# Fitting a minibinder to a LuxR-like domain

A phenylalanine sits in a loop at one end of this target's binding site. Beside the loop lies a patch of mostly hydrophobic side chains, and farther along are helices bearing polar and charged groups. The target is the autoinducer-binding domain protein of a LuxR-like transcription factor from Alphaproteobacteria.

Target sequence: MGGQNDISTLLARLHAANPSGFAIALHIRFTSPRYLLQSYSKEWIDLYSRNGLVLQDPTVHWGFANTGTVRWSELRSQDEHGVMTLAAEHGKRFGVCVAIMEDGSRSIASFTRPDRELTDDEIAACEADLRNLHRLTQGVETFSPSVHATLKQMSIYLTHG

The binder is an 87-residue helical miniprotein that meets the target mainly through its first helix.

Starting design: NDDDDEDIERIYFLNYLNLFFFFSKERIKEILKKGGGSSSARRKIRELKKIFKKEFDELVEEFEEEFGDDDDTLEKIIKDFDEFLNQ

Every structure and binding outcome here is a computer prediction, not a measurement. Each candidate is compared with the parent sequence, meaning the best design so far. Changes are always made to the binder.

## Candidate 1: Y16E

Problem: Is complex formation predicted to be favoured or disfavoured by Y16E?

Solution: Favoured, and Y16E enters the parent sequence. In the first helix, Y16 lies against the target's loop residues S32 and P33 and hydrogen-bonds to both. Glutamate gives this up and only grazes the target's L36. Meanwhile, binder Y12 shifts from L36 toward the target's Q38 and S155, and binder N15 loses its hydrogen bond to the backbone of target S49. Removing the bulky ring may let the helix settle more comfortably.

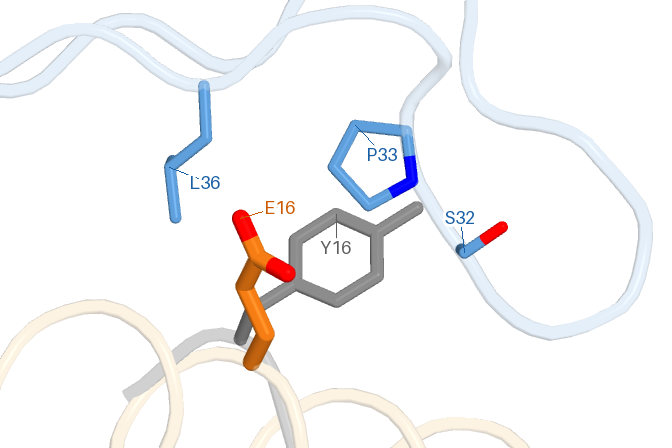
Y16E near target S32, P33 and L36, with the old side chain in gray, the new one in orange and target residues in blue. Dashes in these pictures mark polar contacts in a single prediction; the text counts only contacts that most of the models share.

## Candidate 2: R27H

Problem: For predicted binding, is R27H an upgrade or a downgrade?

Solution: A downgrade. Binder R27 hydrogen-bonds to the target backbone at R29 and F30 while resting against F30 and F64. Histidine keeps the F30 interactions but loses R29 and F64. It is probably too short to span the loop and the neighbouring helix as arginine does.

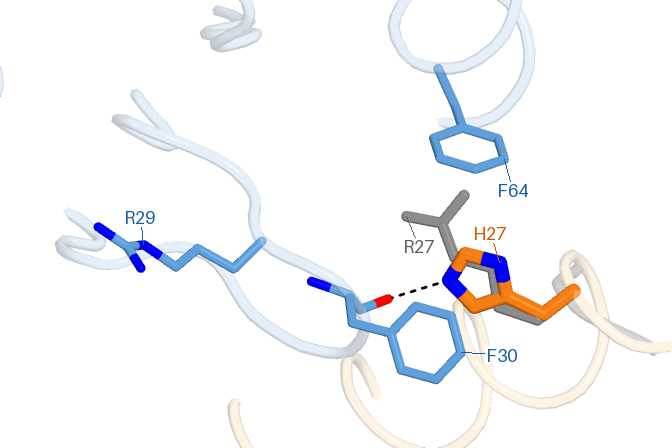
R27H with target R29, F30 and F64.

## Candidate 3: F22W

Problem: Claim: F22W is predicted to bind better than the parent sequence. Agree or disagree?

Solution: Disagree; it is predicted to bind worse. Binder F22 nestles among the target's V54, L55, V60, H61 and F64. Tryptophan loses V54 and H61, and binder E26 and R27 also lose contact with F64. This suggests a pocket already well filled by phenylalanine, where a larger ring disturbs its neighbours.

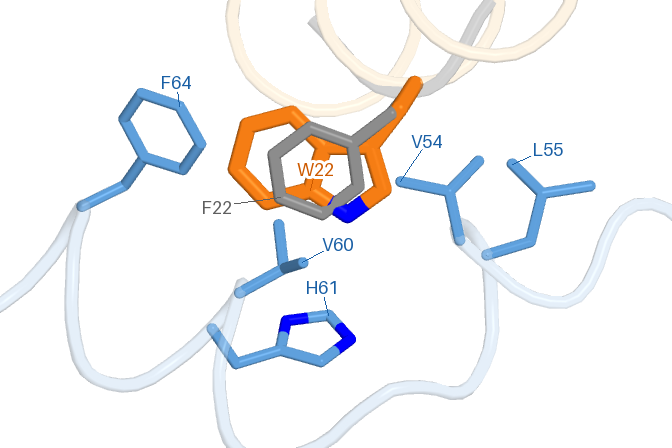
F22W with target V54, L55, V60, H61 and F64.

## Candidate 4: R27Y

Problem: Is predicted binding diminished in the R27Y variant?

Solution: Yes, greatly. Tyrosine still touches the target's F30, but it loses F64 and the hydrogen bonds to the R29 and F30 backbone. Binder Y12 also leaves target Q38. Histidine retains a bond to the loop and suffers less, so those backbone bonds appear to supply something that ring contact cannot replace.

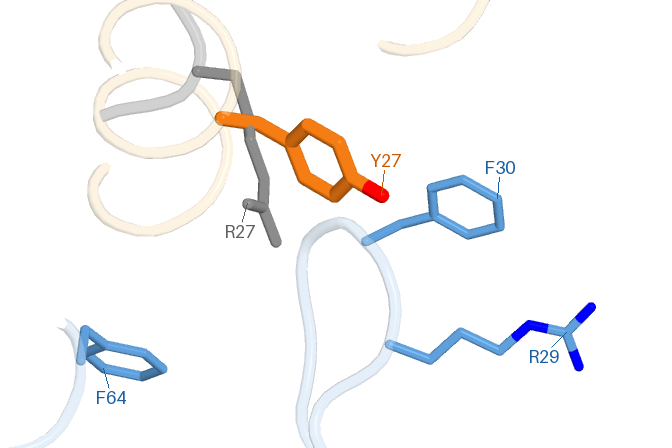
R27Y with target R29, F30 and F64.

## Candidate 5: F23L

Problem: Pick the right word for the predicted binding of F23L: stronger or weaker?

Solution: Neither; it is about equal, and the parent sequence stays. Leucine reaches the same target residues as phenylalanine: I28, T31, S32 and F64. This spot beside the loop seems to accept hydrophobic bulk without needing an aromatic ring.

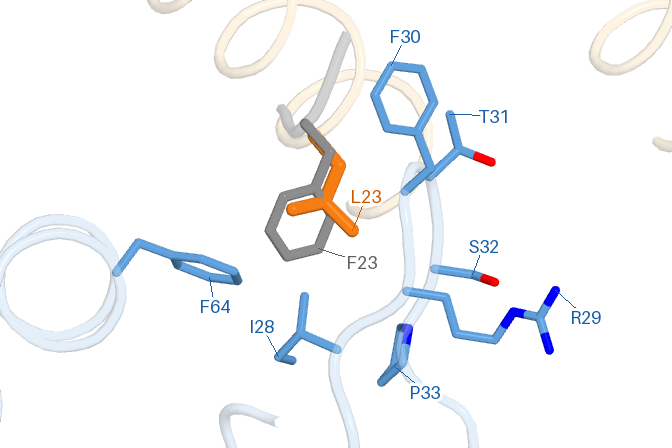
F23L with the target loop from I28 to P33, and F64.

## Candidate 6: N15F/F21Y/R27K

Problem: True or false: N15F/F21Y/R27K would boost predicted affinity.

Solution: False; predicted affinity falls sharply. Binder position 15 trades the target's S49 for L36, Q38, Y48 and V54, while Y21 keeps the contact with target L55. K27 loses arginine's backbone bonds and F64, and only brushes F30. Binder Y12 also loses its bonds to target S155 and T159. The other results at position 27 make lysine a plausible culprit, but this candidate cannot separate the changes.

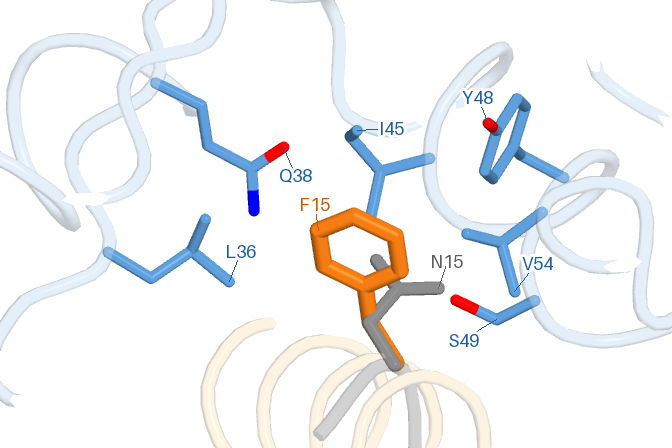
N15F with target L36, Q38, I45, Y48, S49 and V54.

## Candidate 7: N15Y

Problem: Does the model favour or disfavour complex formation with N15Y?

Solution: Neither; formation is essentially unaffected, so N15 stays. Tyrosine leaves the target's S49 for L36 and Y48. Binder L19 gains contact with L36, while binder E9 loses target I156. An aromatic ring evidently fits here, though the exchange brings no net benefit.

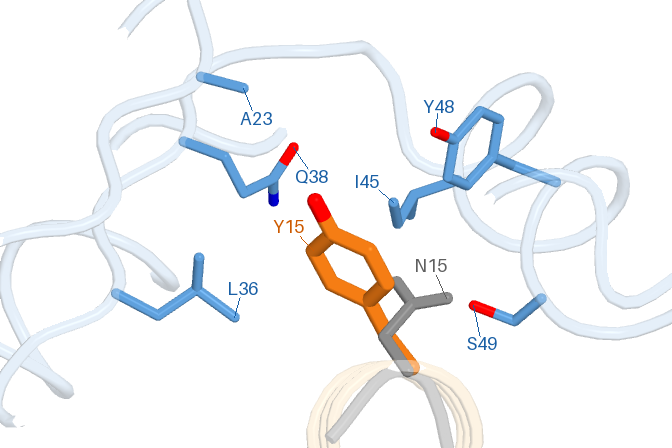
N15Y with target A23, L36, Q38, I45, Y48 and S49.

## Candidate 8: F20L/E30K/L48R

Problem: Is F20L/E30K/L48R an upgrade or a downgrade for modelled binding?

Solution: A downgrade. L20 keeps only a faint version of phenylalanine's contact with target T31, and K30 loses glutamate's marginal touch on target F64. In the binder's second helix, R48 still meets the target's F30 but brings a charge to a formerly hydrophobic contact. Binder E55 gains a hydrogen bond to T31. Poorer nonpolar cover for the loop could explain the decline, though no single change can be blamed.

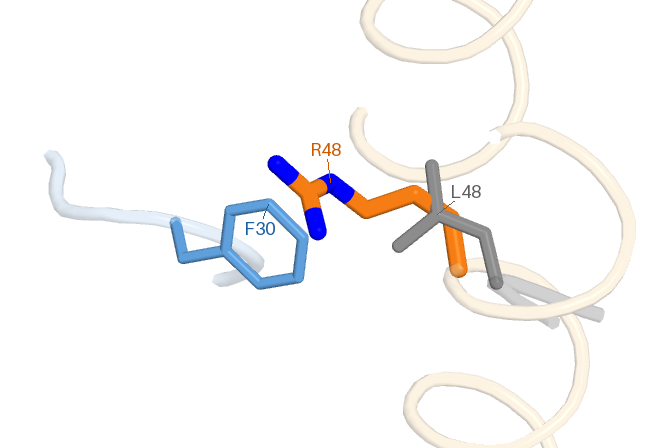
L48R with target F30.

## Candidate 9: Y12Q

Problem: Claim: Y12Q is a better predicted binder than the parent sequence. Agree or disagree?

Solution: Agree, and Y12Q is carried forward. Binder Y12 contacts the target's Q38, I45, S155 and I156, with hydrogen bonds to T159 and the Q38 and S155 backbone. Glutamine sits only lightly against Q38, I45 and S155, but binder N15 gains bonds to the target backbone at I45 and S49. A slimmer, flexible polar side chain may help the helix seat itself, even with less direct contact.

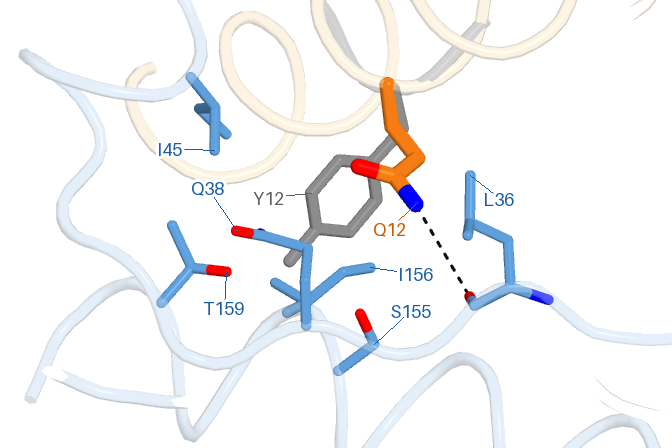
Y12Q with target L36, Q38, I45, S155, I156 and T159.

## Candidate 10: L14F

Problem: Does L14F diminish the computed binding?

Solution: Yes. Leucine and phenylalanine both merely skim the target's S49, so the ring adds little. Next door, binder N15 loses its contact with S49 and its backbone bonds to I45 and S49, although binder T73 gains a bond to target R50. The cost seems indirect, perhaps from extra bulk nudging the helix.

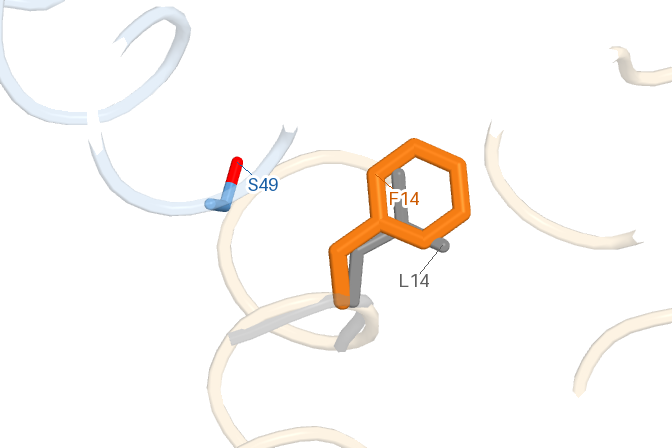
L14F with target S49.

## Candidate 11: L19W/F23L/E26M

Problem: Is L19W/F23L/E26M expected to bind more strongly or more weakly?

Solution: More strongly, and all three changes join the parent sequence. Binder L19 touches the target's P33 and L36; tryptophan keeps these and extends to A25, V54 and V60, apparently filling spare hydrophobic space. M26 adds target H61 to the existing F64 contact, while L23 preserves phenylalanine's partners. Binder N15 loses its bonds to I45 and S49, and the backbone of binder I11 picks up a bond to S49.

F23L alone is neutral in an earlier parent, so W19, M26 or the combination probably supplies the gain.

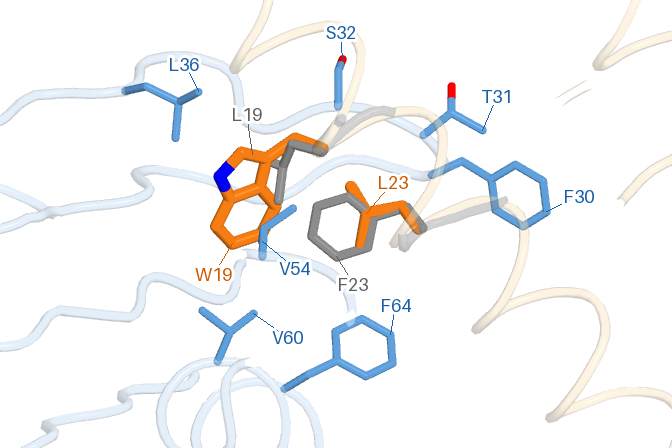
F23L and L19W with target F30, T31, S32, L36, V54, V60 and F64.

## Candidate 12: F21V

Problem: True or false: F21V would raise the binder's modelled affinity.

Solution: False; it stays level, and F21 remains. Valine still reaches the target's L55, although binder M26 slips away from target H61. A small hydrophobic side chain seems sufficient at this edge of the patch.

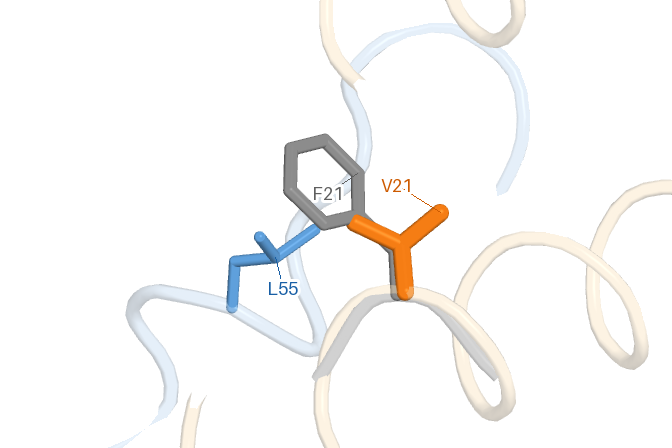
F21V with target L55.

## Candidate 13: E16R

Problem: Is the predicted complex favoured or disfavoured by E16R?

Solution: Neither, so E16 stays. Arginine, like glutamate, only grazes the target's L36, and a new bond from binder E55 to target T31 brings no clear gain. Since reversing the charge matters so little, the benefit of Y16E probably comes from removing tyrosine.

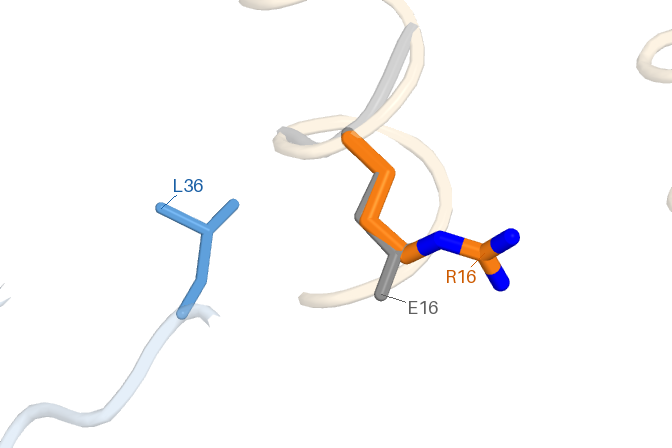
E16R with target L36.

## Candidate 14: D4N

Problem: In predicted binding, is D4N an upgrade or a downgrade?

Solution: Neither; it is a sideways move and is not kept. Near the start of the first helix, D4 forms a salt bridge with the target's K42 and touches H160. Asparagine loses H160 and substitutes a neutral hydrogen bond to K42. Binder D7 also pairs with K42, which may make the charge on D4 dispensable.

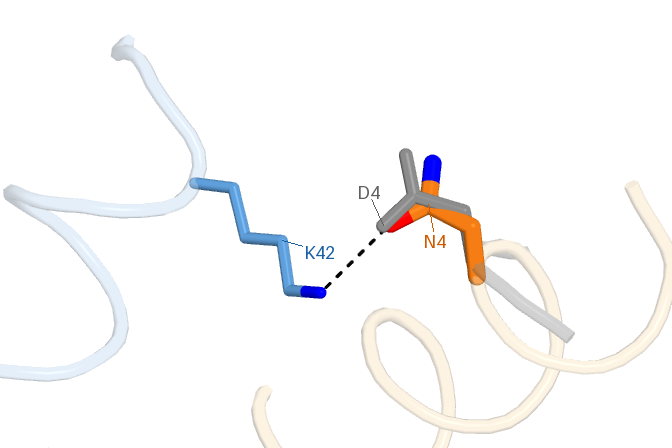
D4N with target K42, the old binder laid onto the new pose.

## Candidate 15: N15L/E30L/F52Q

Problem: Claim: N15L/E30L/F52Q should outbind the parent sequence in the model. Agree or disagree?

Solution: Disagree; it is predicted to bind worse. L15 firms up contact with the target's L36 and Y48, while L30 loses a slight touch on target F64. In the second helix, Q52 abandons phenylalanine's contacts with target F30 and T31. Binder W19 gains target I28, but binder F22, M26 and R27 lose their links to V54, H61 and R29, respectively. Uncovering the loop is a plausible cause, though F52Q is not tested alone.

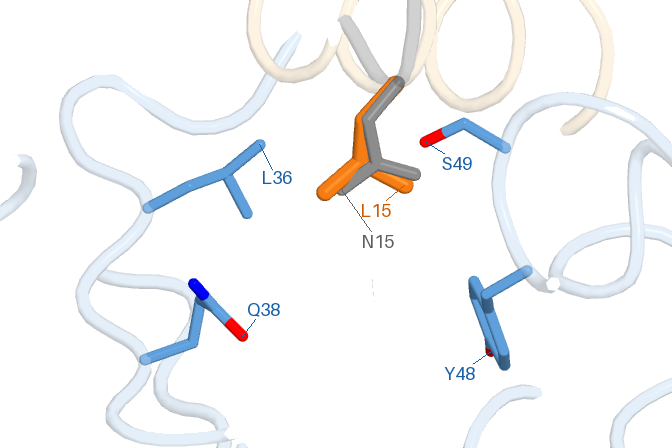
N15L with target L36, Q38, Y48 and S49.

## Candidate 16: E16L

Problem: Is expected binding diminished by E16L?

Solution: No, it is about the same, and the parent sequence stays. Leucine makes fuller contact with the target's L36 and reaches P33, yet gains nothing overall. Acidic, basic and aliphatic side chains all seem acceptable here.

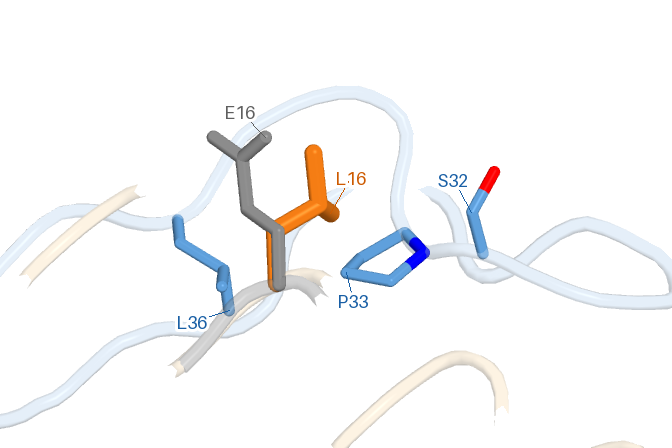
E16L with target S32, P33 and L36.

## The best design

The best design is candidate 11, which carries Y12Q/Y16E/L19W/F23L/E26M. Its predicted binding is far better than the starting design's, and its interface is modelled with confidence.

Final design: NDDDDEDIERIQFLNELNWFFFLSKMRIKEILKKGGGSSSARRKIRELKKIFKKEFDELVEEFEEEFGDDDDTLEKIIKDFDEFLNQ

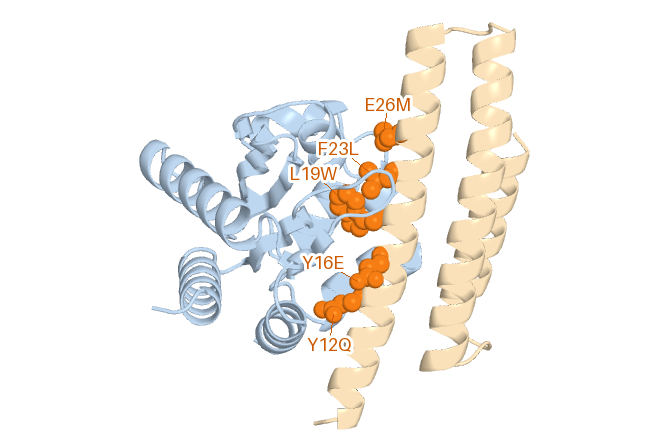
The final complex, with the target in pale blue, the binder in pale orange and side chains that differ from the start as orange spheres.

## What this target wants

The predictions favour a helix that fills the hydrophobic patch and grips the adjacent loop. Binder position 22 prefers phenylalanine to tryptophan in the pocket running from target V54 to F64. Tryptophan at 19 and methionine at 26 are favoured together, alongside leucine at 23. Position 23 takes leucine or phenylalanine, and valine suffices at 21.

At the loop, the predictions favour arginine at binder position 27, long enough to bond to the target's R29 and F30 backbone while touching F64. Binder F20, L48 and F52 supply nonpolar cover for target F30 and T31. They are worth keeping, though that evidence comes from combined changes. At the far end, binder I8 and I11 rest against the target's helices, and D4 and D7 pair with K42, with D4's charge appearing optional.

The changes to avoid are replacing R27, enlarging F22 and putting phenylalanine at 14. Tyrosine is also disfavoured at 12, where glutamine does better, and at 16, which otherwise tolerates varied chemistry. Both tyrosines make extensive contact with the target, yet predicted binding improves when each is replaced.